Q: The target is a YdhG-like domain-containing protein from Listeriaceae.

Target sequence: MTKIPDVTTYILNADEEAQPVMEVLRQIILETIPGLEEKISYNVPFYHYHGQFVGFSAHKQHISFGFGSDVVTAEMRSELEAKGYKLGKGTLQIKFNQAVPVAEIKTILKAKAVLNSEIERTKNNK

Starting minibinder sequence: MELEIKSIRPYARKNGKEVYVVLGLLRNKDGEVILALRAKVEREKDGKFRVIKLRVQDKELYREALKQLKKVIEELQ

Predicted complex (target, then binder):
């Protein structure tokens, strides 16, 4: 079985409907937080920034954007759900015909980056 | 608004015409991503490109996306 070597190949090998959604996600991630490391981990696009950061994966009918828990406020969750997005505890699903919620994703990325930096600083100071 | 091409790939050959898939990002004047597009463009026998299919995430921006795509593919000549 062929291992996918990079995020570009991952996106281009996905269903054609998924490709533009993933490309928007990728560019938002790379541009919002300078200094990320982009790689394939767990067989999906995954990003490191002071530790494990965010990732995304293509599924049959949606893209799953994974950021972990505790960075989405109750207000943002309610607003996204009212717009028709499905959220888990640390994931956001974006259907292929659904707009990417760019502003909300940028907010999530910034919050996760701050969290990661604070956790790493605390560990390094001990 | 400007279109940034992310990839152009051969897709198929139909009736002697090469068809390509284009992935692009539409950005505002500040460089922020507005939406993405996926298109199929066809190289005609005379060497000119023609958009044969355009898929955008926001239907209200379809005409602007098409306008920007046509502008970019004419510049590829």
């Amino acid at each position: 079985m062929t291992k996918i070597p990079d995020v570009t190949t991952y996106i281009l090998n996905a269903d054609e409907e998924a490709q533009p959604v993933m490309e928007v996600l990728r560019q938002i991630i790379l541009e919002t937080i300078p200094g990320l490391e982009e790689k394939i981990s767990y067989n999906v696009p995954f990003y490191h920034y002071h530790g494990q950061f965010v990732g995304f994966s293509a599924h049959k009918q949606h893209i799953s954007f994974g950021f972990g828990s505790d960075v989405v406020t109750a207000e943002m969750r309610s607003e996204l759900e009212a717009k028709g997005y499905k959220l888990g505890k640390g994931t956001l699903q974006i259907k292929f015909n659904q707009a990417v919620p760019v502003a909300e994703i940028k907010t999530i990325l910034k919050a996760k980056a701050v969290l990661n930096s604070e956790i790493e600083r605390t560990k390094n100071n001990k | 608004m400007e279109l940034e091409i992310k990839s152009i790939r051969p897709y198929a050959r139909k009736n002697g015409k090469e068809v390509y898939v284009v992935l692009g990002l539409l950005r505002n004047k500040d460089g922020e991503v507005i939406l993405a597009l996926r298109a199929k463009v066809e190289r005609e026998k005379d060497g000119k490109f023609r958009v044969i299919k355009l898929r955008v995430q926001d239907k209200e921006l379809y005409r602007e996306a098409l306008k920007q795509l046509k502008k970019v593919i004419e510049e590829l000549q």

A: Every structure and outcome here is a prediction, with no affinity measurement behind it.

Q: What does L23W+A36F do to the starting design?

A: It underperforms in silico. These replacements put large aromatics on the binder's second and third strands, but neither the start nor this variant has a reliable placement on the target, so contacts cannot explain the drop. The start remains the working design.

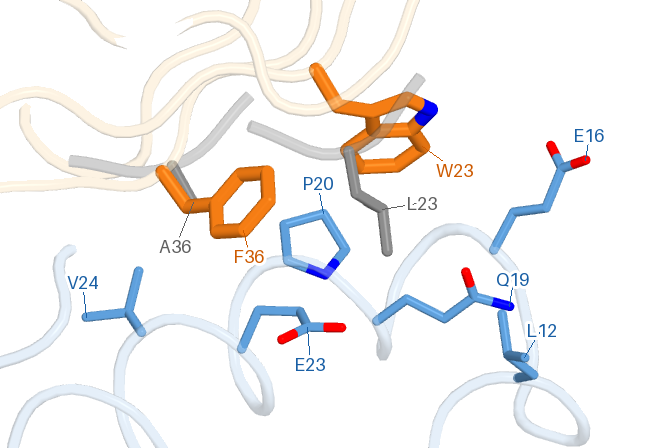
L23W+A36F near target Leu12, Pro20 and Val24, with old side chains gray, new ones orange and target residues blue. Dashes in these pictures mark polar contacts in a single prediction; some don't hold up in repeat predictions, and the text doesn't count them.

Q: And L35A+R38S, both in the third strand?

A: The modelled interaction gets much stronger, and the binder now has a defined pose. Its Ser38 hydrogen-bonds to target Gln19 and rests against Gln19 and Pro20, while its Ala35 grazes target Val24. Smaller side chains may let the sheet approach the target's helix, though neither replacement can be credited alone. Both enter the working design.

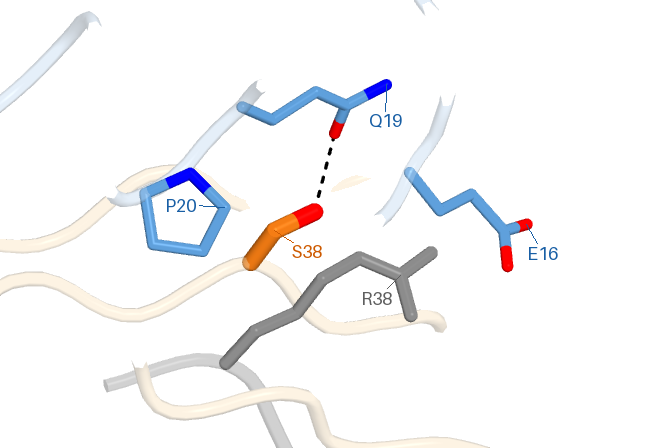
R38S with target Glu16, Gln19 and Pro20.

Q: What about L25Y in the second strand?

A: It ranks far worse. Binder Leu25 lies against target Glu23 and Gln27, and with tyrosine the pose becomes uncertain. The longer, rigid ring probably does not fit between sheet and helix. Leucine stays.

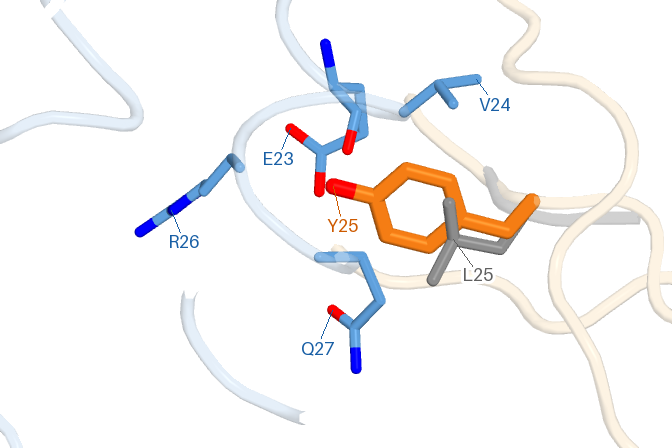
L25Y laid onto the earlier design's pose, with target Glu23, Val24, Arg26 and Gln27.

Q: How does R9M+R55A fare?

A: It underperforms by a wide margin in silico. On the binder's first strand, Arg9 forms a salt bridge with target Asp6, hydrogen-bonds to Thr9 and touches Thr8 and Leu12; methionine keeps only Leu12. On the fourth strand, Arg55 lies along target Glu16 and Glu17, whereas alanine just brushes Glu16 and Pro20. Removing positive charges near acidic residues plausibly hurts, but the two effects cannot be separated.

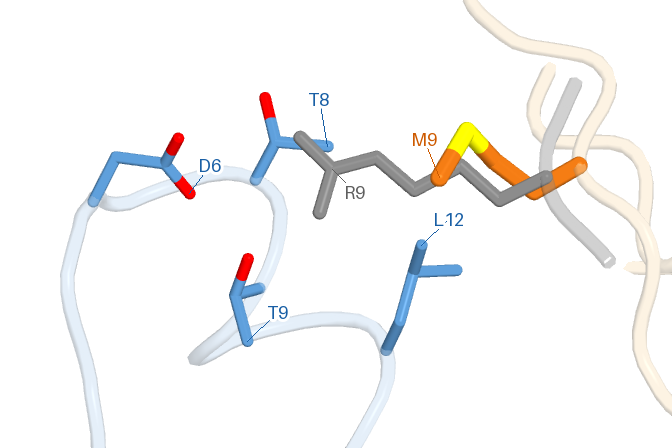
R9M with target Asp6, Thr8, Thr9 and Leu12.

Q: What happens with K40Q+Q57N?

A: The modelled interaction weakens. Binder Lys40, on the third strand, trades its salt bridge with target Glu16 for a neutral hydrogen bond. On the fourth strand, Asn57 keeps glutamine's contact with target Pro20 but loses Val21 and the hydrogen bond to the Gln98 backbone. Either change could be responsible, and the pair is dropped.

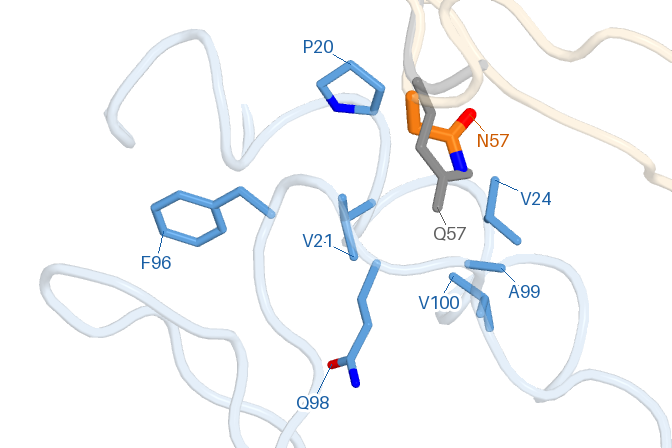
Q57N with target Pro20, Val21, Val24 and Gln98.

Q: And L25Y+R55T?

A: This design ranks far worse. Binder Leu25 and Arg55 normally meet target Glu23 and Gln27, and Glu16 and Glu17, respectively, but the variant has no trustworthy pose. L25Y alone already has that effect, so this says little about threonine.

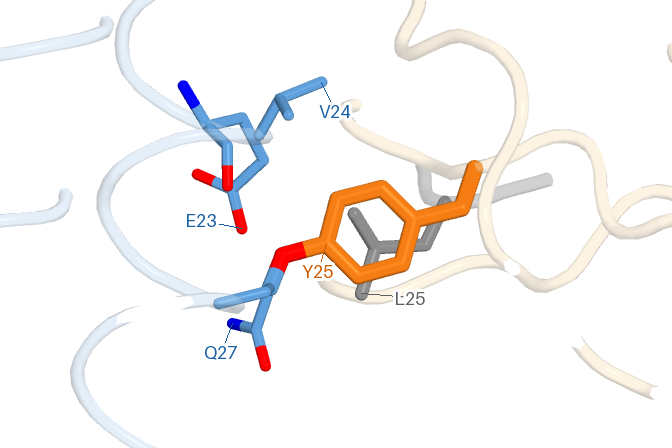
L25Y with target Glu23, Val24 and Gln27.

Q: What does L23Y do?

A: The predicted interaction becomes much weaker. Binder Leu23, on the second strand, sits against target Ile11 and Leu12, a hydrophobic patch on a helix. With tyrosine the binder can no longer be placed reliably. The patch seems to suit a compact aliphatic side chain better than a bulky ring.

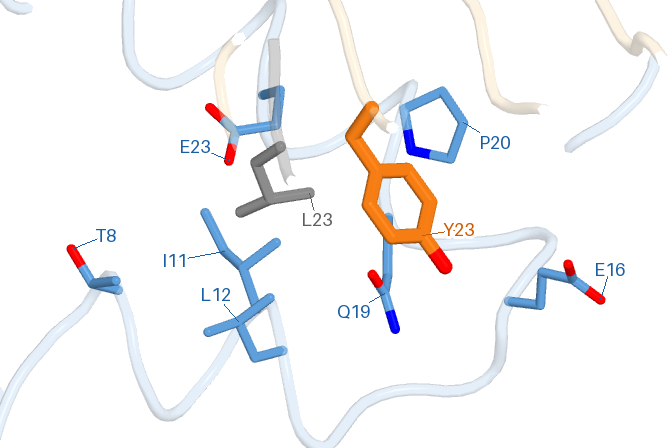
L23Y with target Ile11, Leu12, Gln19 and Pro20.

Q: What about Q57N by itself?

A: It outperforms the working design in silico and is kept. The shorter amide still touches target Pro20 and Val21, though it gives up the hydrogen bond to the Gln98 backbone. Elsewhere, binder Arg55 gains a salt bridge with target Glu17, and binder Ser38 loses contact with Pro20. A small shift in seating may explain the gain. The result also points to K40Q as the likely liability in the earlier pair.

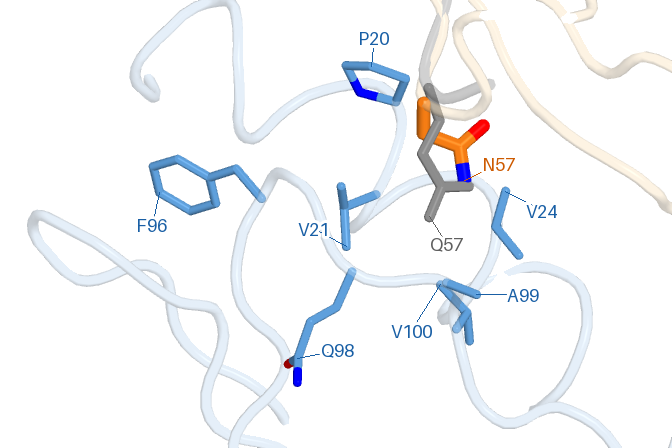
Q57N with target Pro20, Val21, Gln98 and Val100.

Q: How does R9T compare?

A: It ranks worse. Threonine still touches target Leu12, but the salt bridge to Asp6, the hydrogen bond to Thr9 and the contact with Thr8 all go. Binder Ser38 regains target Pro20, evidently without making up the loss. Like methionine, threonine lacks the charged tip that this spot appears to favor, so Arg9 stays.

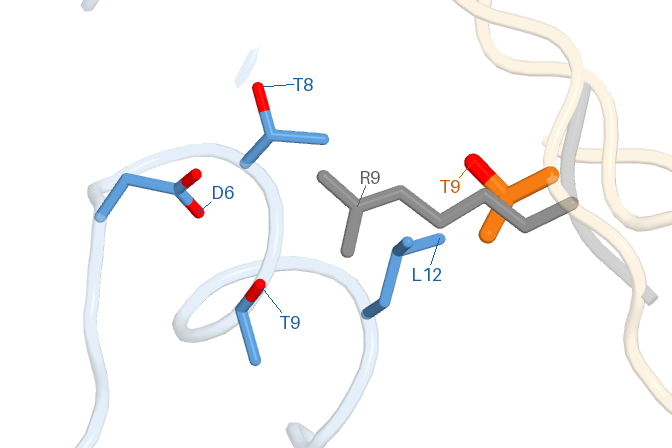
R9T with target Asp6, Thr8, Thr9 and Leu12.

Q: And R55Q?

A: The modelled interaction gets weaker. Glutamine lies against target Glu16 and Glu17 and also touches Pro20, but cannot form arginine's salt bridges with those glutamates. The lost charge may matter in this particular design, which keeps Arg55.

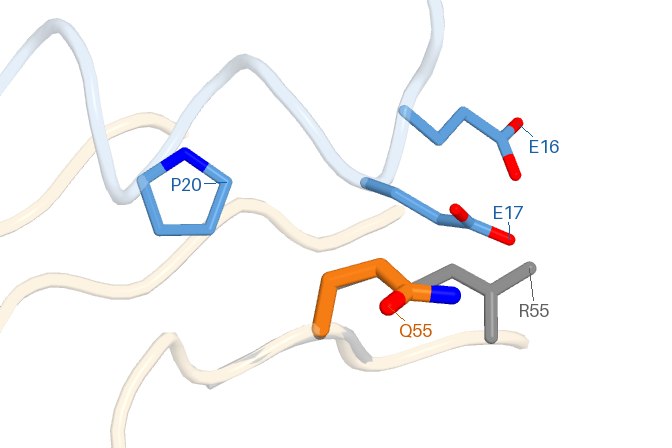
R55Q with target Glu16, Glu17 and Pro20.

Q: What comes of D58P, in the loop after the fourth strand?

A: It ranks better and joins the working design. Binder Asp58 has no lasting contact with the target, and proline only skims target Ala99. Next door, however, binder Asn57 gains hydrogen bonds to the backbone of target Gln98 and Val100, and binder Ala36 now meets target Val24. Binder Arg9 and Val33 lose touch with target Thr8 and Val24, respectively. Proline restricts the backbone, so it may hold Asn57 in position against the target's loop.

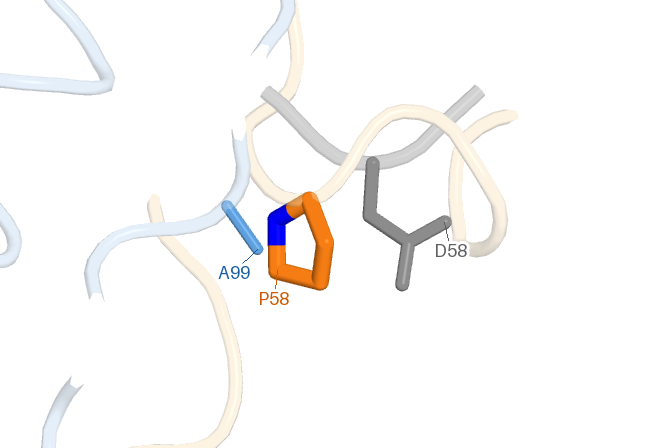
D58P with target Ala99.

Q: What about R13I in the first strand?

A: The ranking is essentially unchanged. Neither arginine nor isoleucine at this binder position makes a persistent contact with the target, which probably explains the indifference. The replacement is not kept.

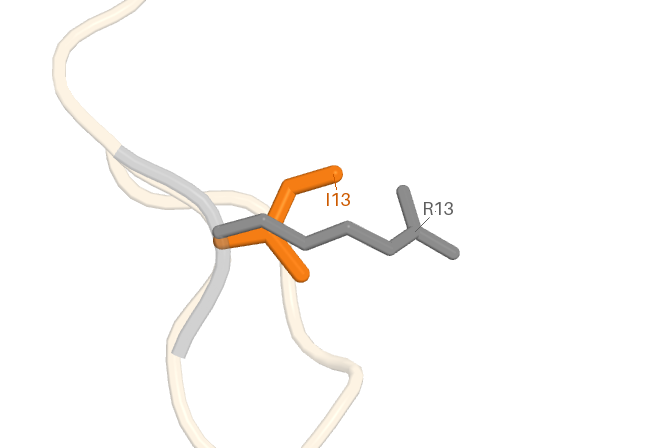
R13I, with no target residue close enough to be drawn.

Q: And R55Y?

A: It performs about equally in silico. Tyrosine covers target Glu16, Glu17 and Pro20 as arginine does, without the salt bridges. Binder Val33 also loses contact with target Gln27, and binder Lys53 no longer leans on Glu16. The ring's broad surface might compensate, or the charge may matter little in this design. Arginine stays.

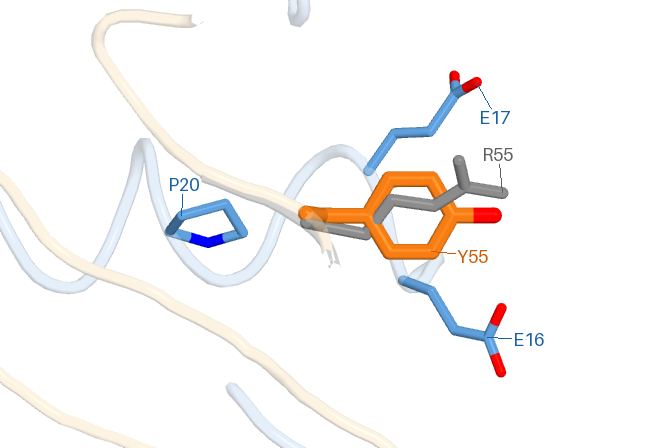
R55Y with target Glu16, Glu17 and Pro20.

Q: What does R55T do alone?

A: The modelled interaction holds about level. Threonine touches only target Pro20, and binder Asn57 loses its hydrogen bond to the target's Val100 backbone. Since a small residue does as well as tyrosine, neither bulk nor charge seems essential here. Glutamine's poorer result comes from a design without Pro58, which may matter, but the contacts do not settle the difference. Arg55 is retained.

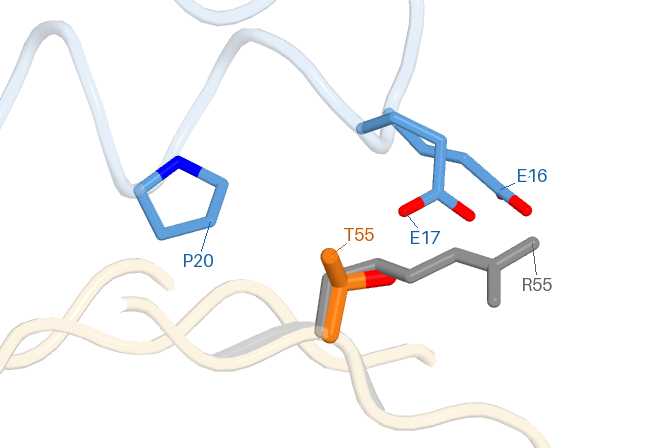
R55T with target Glu16, Glu17 and Pro20.

Q: How about A36G in the third strand?

A: It ranks about the same. Binder Ala36 nestles against target Pro20, Glu23 and Val24, while glycine only grazes Pro20 and Val24. Binder Lys6 gains contact with target Glu23 and a hydrogen bond to Gln27, and binder Arg9 regains target Thr8. Meanwhile, binder Val33 loses target Gln27, and Asn57 loses its bond to Val100. These shifts appear to cancel, and alanine stays.

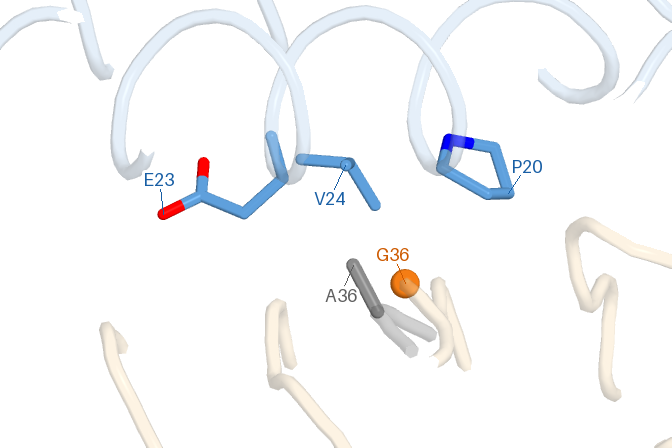
A36G with target Pro20, Glu23 and Val24.

Q: And S7T+Q68L?

A: There is no clear change in silico. On the binder's first strand, Ser7 brushes target Thr8 and Leu12, while threonine sits more firmly on Thr8. Position 68, in the binder's helix, does not engage the target as either residue. Neither replacement is adopted.

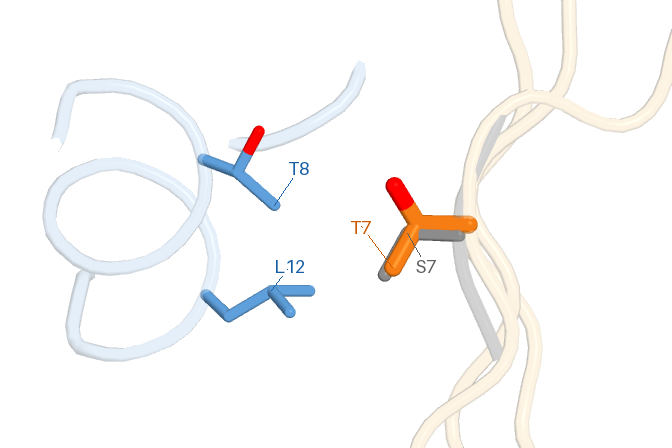
S7T with target Thr8 and Leu12.

Q: What about A36G+K48S?

A: This design ranks level with the working one. Gly36 again makes only light contact with target Pro20 and Val24, with the same surrounding gains and losses as before. Position 48, on the binder's fourth strand, stays clear of the target as lysine or serine, so it appears to add nothing. The pair is set aside.

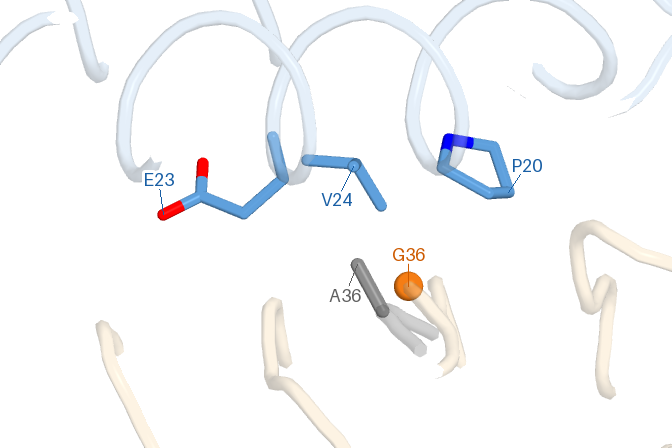
A36G with target Pro20, Glu23 and Val24.

Q: What does V33I do in the loop before the third strand?

A: The predicted interaction stays much the same. Isoleucine extends valine's contact with target Gln27 to Ile28 and Glu31. Binder Arg9 regains target Thr8, but binder Leu25 loses target Glu23. The extra reach brings no net benefit, so valine stays.

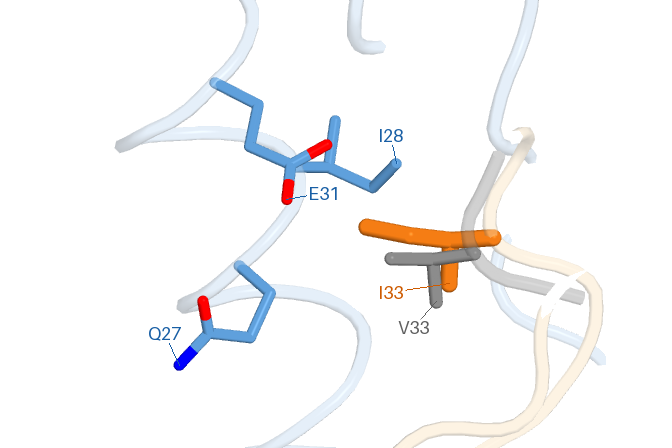
V33I with target Gln27, Ile28 and Glu31.

Q: Which design is best overall?

A: The one carrying L35A+R38S+Q57N+D58P. It ranks far better than the start, and its interface is predicted with confidence.

Final sequence: MELEIKSIRPYARKNGKEVYVVLGLLRNKDGEVIAALSAKVEREKDGKFRVIKLRVNPKELYREALKQLKKVIEELQ

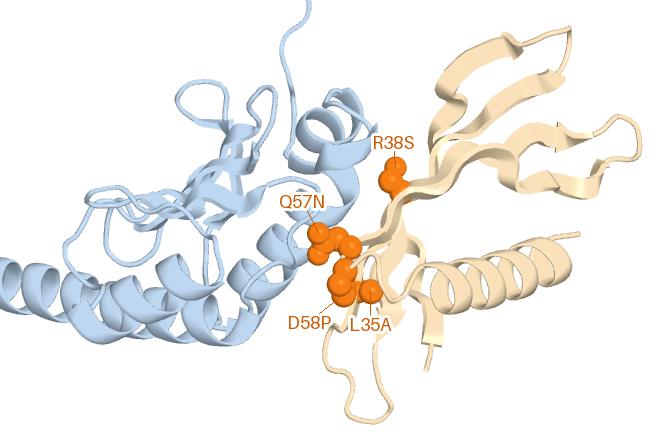
The whole final complex, with the target pale blue, the binder pale orange and side chains that differ from the start as orange spheres.

Q: What does this target want from a binder?

A: The predictions favor a sheet lying close against the target's helices. Binder Val21 and Leu23 cover target Leu12, with Leu23 also meeting Ile11, and binder Leu25 rests on Glu23 and Gln27. Small residues suit the third strand: Ala36 faces target Pro20, Glu23 and Val24, and Ser38 bonds to Gln19. Ser38 arrives together with Ala35 in the largest gain.

Positive side chains meet the target's acids: binder Arg9 pairs with Asp6, Lys40 and Lys53 with Glu16, Arg55 with Glu16 and Glu17, and Arg27 with Glu31. The evidence is clearest for Arg9 and indirect for Lys40, while Arg27 and Lys53 are untested. Position 55 tolerates tyrosine or threonine in the design with Pro58. At the edge, the predictions favor a short amide at 57 followed by proline, bonding to the backbone of target Gln98 and Val100.

They disfavor tyrosine at binder positions 23 and 25, loss of Arg9 and, probably, loss of the charge at 40. The replacements tried away from the interface bring no predicted gain.